The target offers a surface that is greasy and polar at once. Most of it is helical, with leucines, alanines and a proline set among glutamines, an asparagine, histidines and a lysine. A binder therefore has to cover the hydrophobic patches while giving the polar and charged groups around them suitable partners. The target is a Dabb family protein from the PVC group of bacteria, and the binder is a nanobody, a single antibody domain that makes contact through three loops, CDR1 to CDR3, and here through part of its framework as well. Every structure and every outcome below is computed; nothing has been measured, and whether any of these designs really binds is unknown.

Target sequence: MLVHTVYFWLKSDLTAAQREAFAAALASLRGIPMEAFYTGRPAALPARPVVDATFDHAITCVFADIAAHNVYQTHPLHLAFLAQCKTWWTRVQIYDAN

Starting nanobody sequence: QVQLVESGGRLVQTGGSLRLSCAASGDTSRVPVRGWFRQAPGKEREFVAAILLRGRGRYYADSVAGRFTISRDNAKNTVALQMNSLKPEDTAIYYCAAFARAYGYDFAAYWGQGTQVTVSS

This is the structural model for those sequences.
Amino acid sequence: MLVHTVYFWLKSDLTAAQREAFAAALASLRGIPMEAFYTGRPAALPARPVVDATFDHAITCVFADIAAHNVYQTHPLHLAFLAQCKTWWTRVQIYDAN
Amino acid sequence: QVQLVESGGRLVQTGGSLRLSCAASGDTSRVPVRGWFRQAPGKEREFVAAILLRGRGRYYADSVAGRFTISRDNAKNTVALQMNSLKPEDTAIYYCAAFARAYGYDFAAYWGQGTQVTVSS
């Protein structure tokens, strides 16, 4: 299994409408074939020095293998998300593990 | 590079139908995905539909599934959006787009100027 995890930091001046649209577009990625998909925002847990809660949104995608991950990267729904949202973030951080 | 021109937007009544068209020109060989997005008054641009120019892939937003149909004519380098059972909430500027990952896995997208669709009650 390949676990693909992405953290997004959004521009600070986005409107409420833009933030809502980002969340909806991010959630739409669940329509792409994969083993598991999760999305969320920083959890309301007690602060700890080792916990980075500075991101705005996260996704976790589980793929059967690297080939399935590559299909996701070129999938029309993923590209539509990029077309809509890419200019709304200042930073993205990706972790890929298998 | 790629130019896209939408046509067919107009005023229609609730329950009506409308067909939008998008003509592509230029070097389209590296942008195998076509899509429609729309922007309603006071809202952000949202995904409507996408089609692969090769193969069988067609994709729709939940809000339009079962009512809208995307199609292509590769000989004319056009894509179309057939919109049925139109509702006032379908009122928007509709944009054609062409997109793919570029060399080096960078994202590329091209946009038309948009065509206005208005659905009256």

Residues are numbered sequentially along each chain, not by an antibody scheme. In the starting model, the binder's V33 (CDR1), L52 and Y59 (both CDR2) gather around the target's P76, and Y59 also touches H75 and L77. From CDR3, F99 and F107 cover the target's L79, A80, L82 and A83, while R101 hydrogen-bonds to Q73. The framework residues F37, E44, R45, F47 and W111 complete the interface, with E44 against Q18 and W88.

The first candidate carries R34M/A109E, one change in CDR1 and one in CDR3. It is predicted to improve binding and becomes the running best. Neither original residue has a steady contact with the target, and M34 still has none. E109, by contrast, touches the target's A83 and forms a salt bridge with K86, so the negative charge probably helps, although the two changes are not separated. Around them, V33 now also reaches L79, F99 moves from A80 to A83, and Y105 gains a hydrogen bond to N70. R45 loses its backbone hydrogen bond to Q84, and R101 its bond to the backbone of Q73.

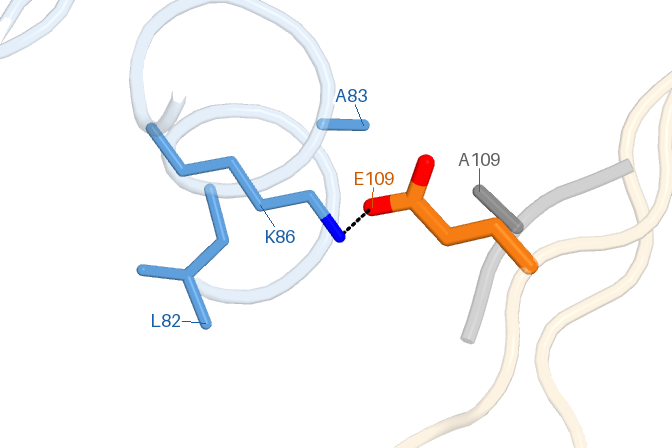
A109E in close-up, with the old side chain in gray, the new one in orange and the target's L82, A83 and K86 in blue. Only one of the repeated predictions is pictured each time, with dashes for its possible hydrogen bonds; the discussion ignores those that don't recur across predictions.

Next come Y59S in CDR2 and F99P in CDR3, tried together as Y59S/F99P. The pair is predicted to impair binding severely. Y59 lies against the target's H75, P76 and L77, and F99 against L79 and A83. With both replaced, the model no longer settles on a reliable placement, so no new contacts can be read. Two aromatic side chains are lost from a largely hydrophobic area, which is a likely reason, but the pair cannot show which loss matters more.

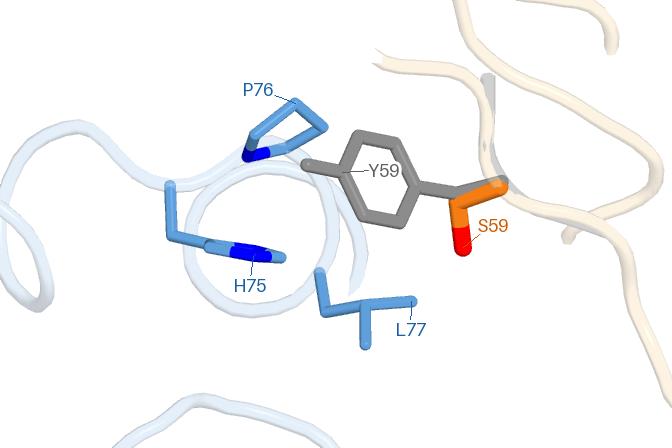
Y59S laid onto the earlier design's pose, beside the target's H75, P76 and L77.

Another candidate pairs two CDR3 changes, F99L/Y105E. The modelled interaction gets much weaker, and the running best stays in place. F99 sits on the target's L79 and A83, whereas Y105 spans H69, N70 and Q73 and hydrogen-bonds to N70. Leucine keeps position 99 hydrophobic but not aromatic, and glutamate puts a charge where a polar aromatic ring had been. Either could contribute; the binding mode is too uncertain to tell them apart.

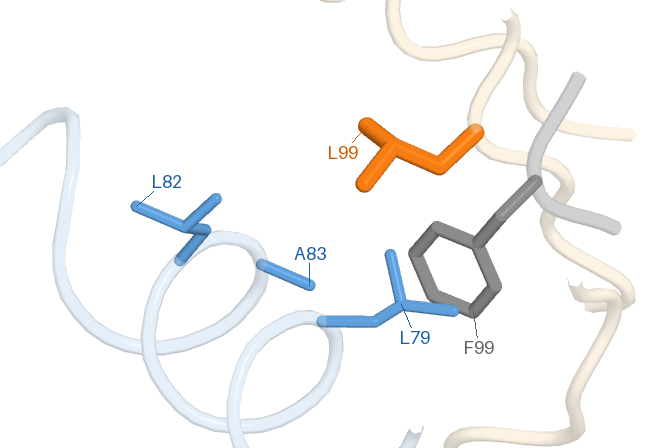
F99L in close-up, with the target's L79, L82 and A83.

Y105R/E109W keeps F99 and changes two other CDR3 positions. It falls far behind the running best in silico. Y105 has the same polar neighbors as before, H69, N70 and Q73, while E109 contacts A83 and pairs with the positively charged K86. Tryptophan cannot form that salt bridge, which may explain part of the loss. Arginine at 105 also replaces a neutral ring with a positive charge, and without a trustworthy pose the two effects stay entangled.

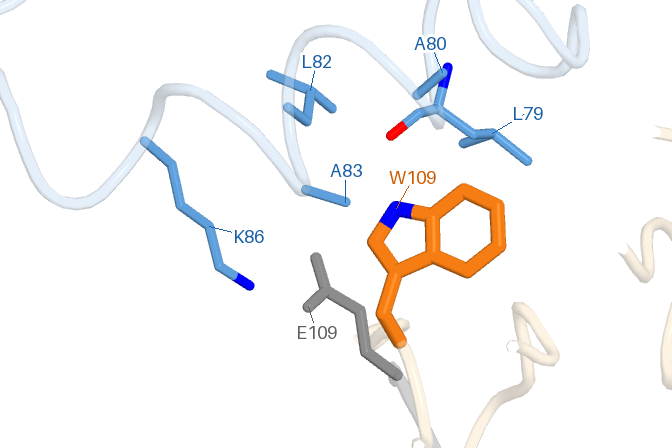
E109W laid onto the earlier design's pose, with the target's L79, A80, L82, A83 and K86.

F99M is a single change, so its outcome belongs to position 99 alone. It is predicted to weaken binding greatly. F99 rests on the target's L79 and A83 in the running best; methionine is also hydrophobic and fairly large, yet the model finds no dependable arrangement for it. The likely inference is that greasiness is not enough here and that the aromatic ring matters.

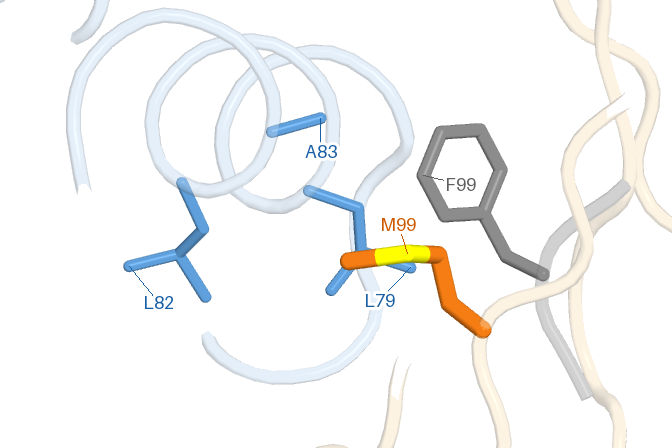
F99M in close-up, with the target's L79, L82 and A83.

V33N/Y105S makes one CDR1 position polar and shortens a CDR3 side chain. This candidate underperforms by a wide margin in silico. V33 touches the target's P76 and L79, both hydrophobic, so asparagine is probably a poor match. Y105 contributes its contacts with H69, N70 and Q73 and its hydrogen bond to N70, and serine is much smaller. Since both residues change and the predicted complex is unreliable, the blame cannot be divided.

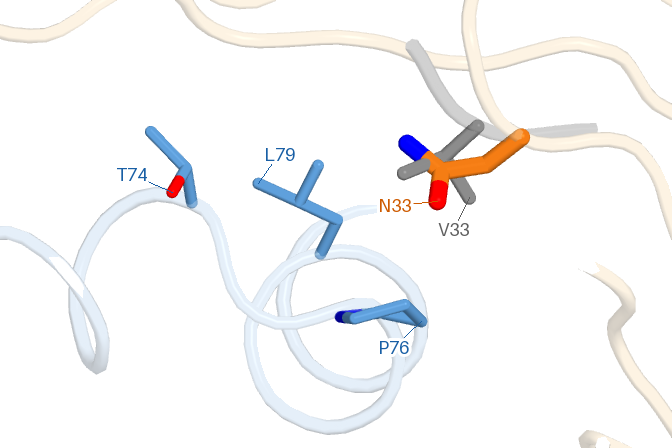
V33N in close-up, with the target's T74, P76 and L79.

In Y59H/E109R, a CDR2 tyrosine becomes histidine and a CDR3 glutamate becomes arginine. The predicted effect is a large loss of binding. Y59 covers the target's H75, P76 and L77, and E109 holds the salt bridge with K86 as well as touching A83. Arginine would bring a positive charge toward the positive K86, so repulsion is a reasonable suspect. Histidine at 59 may also be at fault, and no settled pose exists to check either idea.

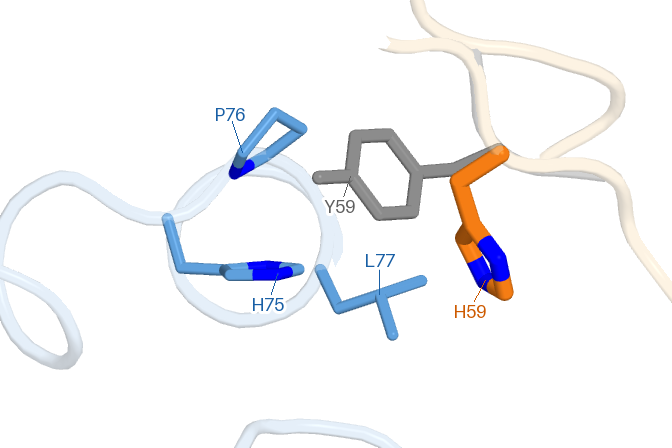
Y59H laid onto the earlier design's pose, beside the target's H75, P76 and L77.

Position 59 changes again in Y59L/E109W, this time to a hydrophobic residue without a ring. The modelled interaction becomes much weaker. The old contacts are those just described: Y59 with H75, P76 and L77, and E109 with A83 and K86. Leucine could still suit the proline and the leucine, but it gives up tyrosine's ring and hydroxyl, while tryptophan gives up the charge facing K86. The combination loses both features, and the model offers no firm contacts in return.

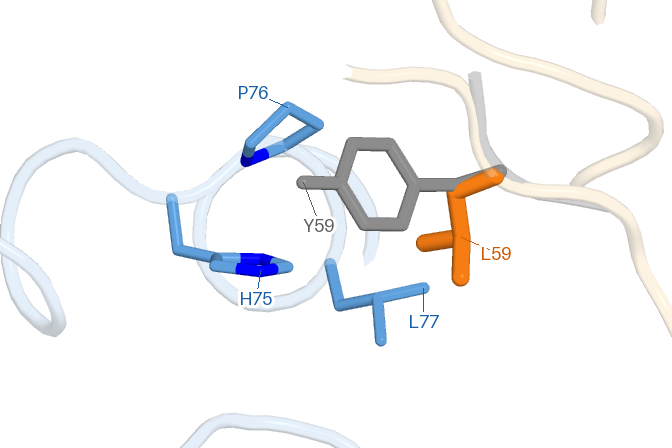
Y59L laid onto the earlier design's pose, with the target's H75, P76 and L77.

L52Y is a single change in CDR2. It is predicted to strengthen binding by a large margin and becomes the running best, adding to R34M/A109E. Both the old leucine and the new tyrosine touch the same target residue, P76, so the list of contacts does not account for the size of the gain. One plausible inference is that a larger, aromatic side chain covers the proline better than leucine does.

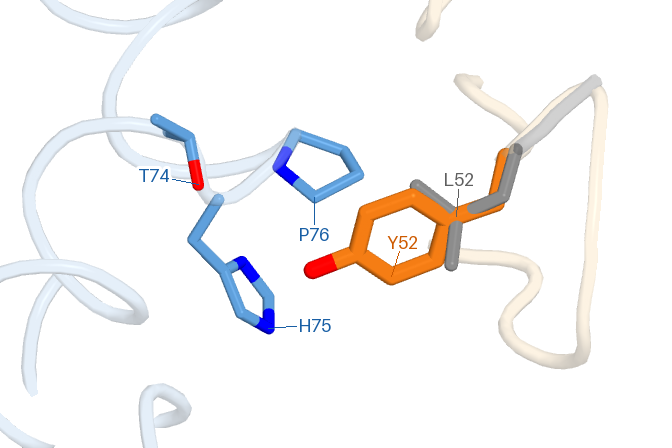
L52Y in close-up, with the target's T74, H75 and P76.

V33F/Y59S enlarges the CDR1 side chain and shrinks the one in CDR2. Against the new running best, this candidate is predicted to bind far less well. V33 fits against the target's P76 and L79, and Y59 now hydrogen-bonds to H75 besides touching H75, P76 and L77. Serine is too small to replace that coverage, which probably costs a good deal. Whether phenylalanine is too bulky for position 33 remains open, because the two changes arrive together and their pose is not dependable.

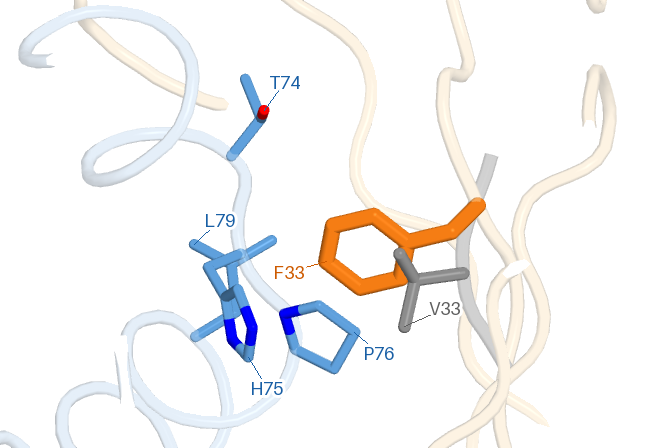
V33F in close-up, with the target's T74, H75, P76 and L79.

P32G/E109D combines a CDR1 change with a conservative one in CDR3. It is predicted to impair binding, though less drastically than the changes that replace E109 with tryptophan or arginine alongside a second change. P32 has no steady target contact, and neither does G32. D109 keeps the salt bridge with K86 but drops the contact with A83, as might be expected of a shorter acid. Y105 also exchanges its contact with H69 for one with T74. The share owed to P32G is unknown.

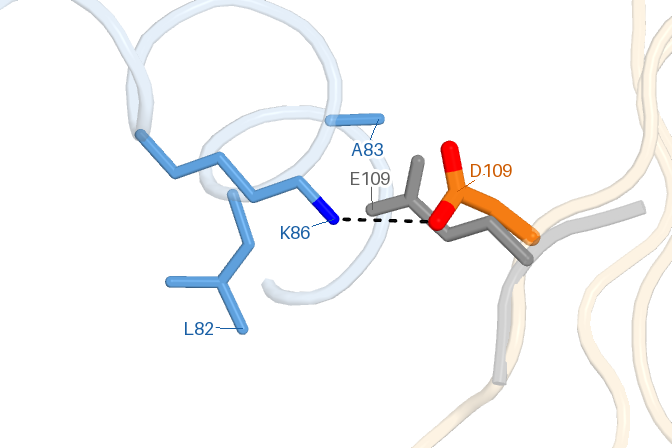
E109D in close-up, with the target's L82, A83 and K86.

A50V/F107R alters a small CDR2 residue and a large CDR3 one. The computed result is much weaker binding. V50 gains a clear contact with the target's P76, where A50 is only marginally close. F107 touches T74 and L79, while R107 keeps only L79, and a charged side chain is probably unwelcome against that leucine. The whole binding mode also moves, and Y105 loses H69 and N70, including its hydrogen bond. The damage therefore extends beyond the two altered positions.

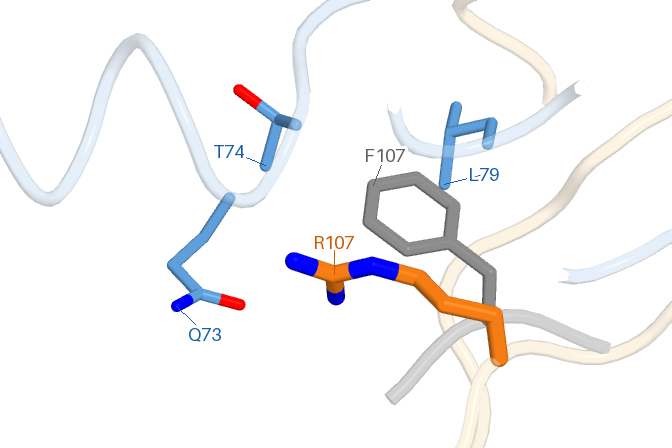
F107R in close-up, with the target's Q73, T74 and L79.

With G55K/A108T, the changes fall in CDR2 and CDR3 at positions that do not steadily touch the target. The pair outperforms the running best in silico and takes its place. K55 and T108 make no steady contact either, and no other contact is seen to change. The contacts therefore leave this improvement unexplained, and the pair does not show whether one change or both are responsible.

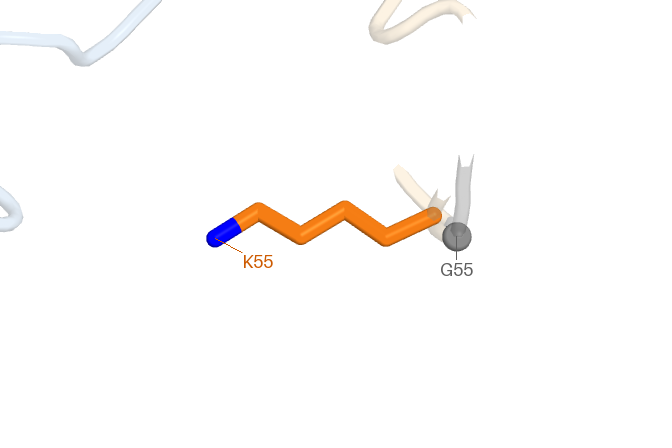
G55K in close-up, where no target residue is near enough to be drawn.

Y59S/E109R brings together two substitutions already seen in other pairs. Once more the prediction is a severe loss of binding. This time some contacts can be read. S59 reaches only the target's L77, whereas Y59 touches H75, P76 and L77 and hydrogen-bonds to H75. R109 still lies against A83 but has no salt bridge with K86, as expected for two positive charges. Both sites lose interactions, so the result cannot be assigned to one of them.

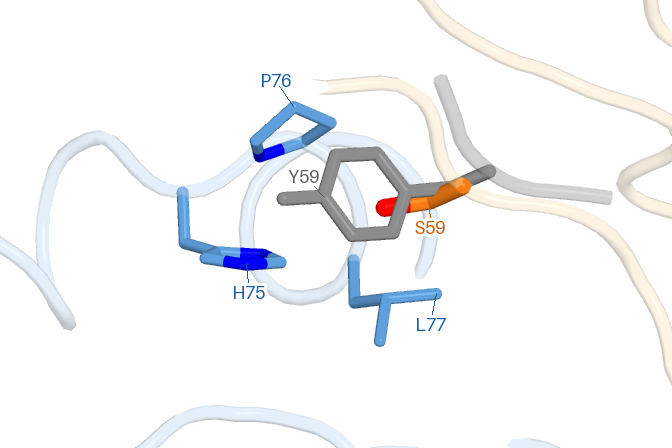
Y59S in close-up, with the target's H75, P76 and L77.

Y52F/F99W swaps one aromatic residue for another at two positions. This candidate is predicted to weaken binding, clearly but not catastrophically. F52 still touches the target's P76. W99 keeps L79 but loses A83, perhaps because its larger ring system does not fit the same space. Elsewhere, F47 loses its backbone hydrogen bond to Q84, and Y105 loses H69. The pairing leaves open how much the missing hydroxyl at position 52 matters.

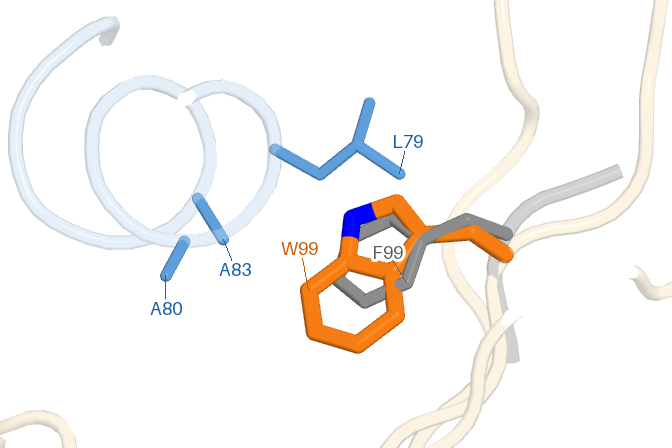
F99W in close-up, with the target's L79, A80 and A83.

R56P, a single change in CDR2, replaces a charged, flexible residue with a rigid one. Predicted binding is essentially unchanged, and the running best is kept. Neither R56 nor P56 has a steady contact with the target, which fits the neutral outcome.

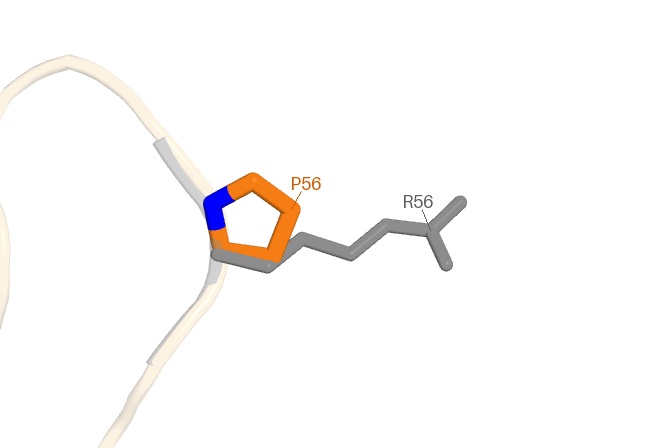
R56P in close-up, where no target residue is near enough to be drawn.

F99Y/F107W again keeps both CDR3 positions aromatic. The modelled interaction gets weaker, and the running best stands. Y99 retains L79 and A83, and W107 retains T74 and L79 while adding a backbone hydrogen bond to K86. F37 also gains a contact with Q84. Against this, F47 loses its backbone hydrogen bond to Q84, and Y105 loses H69. Those losses may outweigh the gains, but the direct contacts alone do not explain the decline.

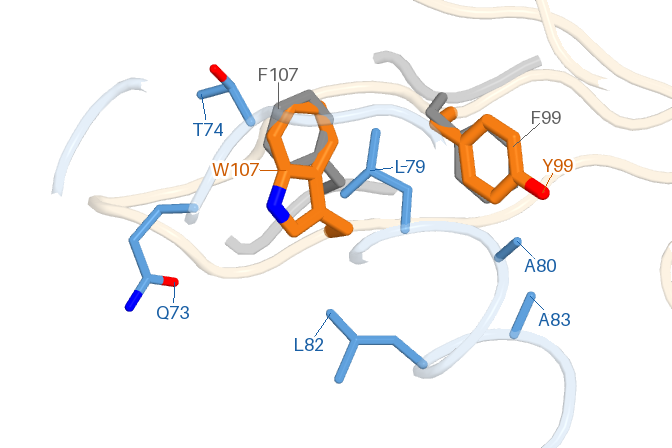
F99Y and F107W in close-up, with the target's Q73, T74, L79, A80, L82 and A83.

The overall best is the design carrying R34M/L52Y/G55K/A108T/A109E, and it is predicted to bind far better than the starting nanobody.

Final nanobody sequence: QVQLVESGGRLVQTGGSLRLSCAASGDTSRVPVMGWFRQAPGKEREFVAAIYLRKRGRYYADSVAGRFTISRDNAKNTVALQMNSLKPEDTAIYYCAAFARAYGYDFTEYWGQGTQVTVSS

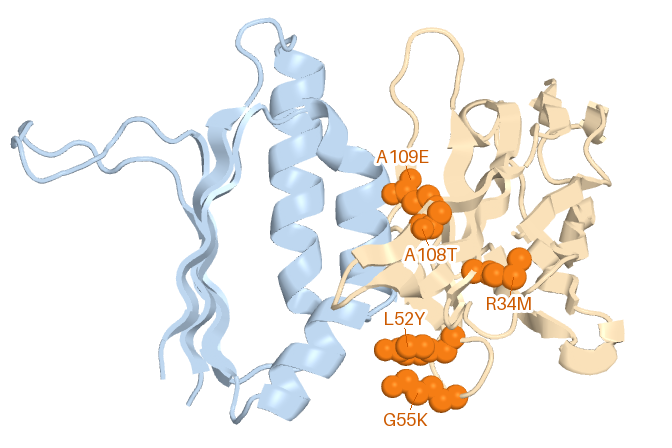
The whole final complex, with the target in pale blue, the binder in pale orange and the side chains that differ from the start as orange spheres.

The predictions favor a binder that places aromatic rings on this target's hydrophobic patches and matches its polar edge with care. Around P76, tyrosine at 52 is the best supported choice, since L52Y stands alone as a large gain. Tyrosine at 59 covers H75, P76 and L77, and serine, histidine and leucine there all appear in much weaker candidates, though always beside a second change. V33 suits P76 and L79; asparagine and phenylalanine fare badly, again only in pairs.

On L79 and A83, phenylalanine at 99 is favored. Methionine alone is very costly, and leucine, proline, tryptophan and tyrosine all occur in losing pairs. F107 is best left as it is, with arginine looking riskier than tryptophan. Tyrosine at 105 serves H69, N70 and Q73, and no pair that replaces it with glutamate, arginine or serine holds up.

Facing K86, position 109 calls for an acid, and glutamate appears preferable to the shorter aspartate. Tryptophan and arginine, which cannot make that salt bridge, are best avoided. Positions without target contact deserve an open mind: R56P changes little, while G55K/A108T helps for reasons the contacts do not reveal.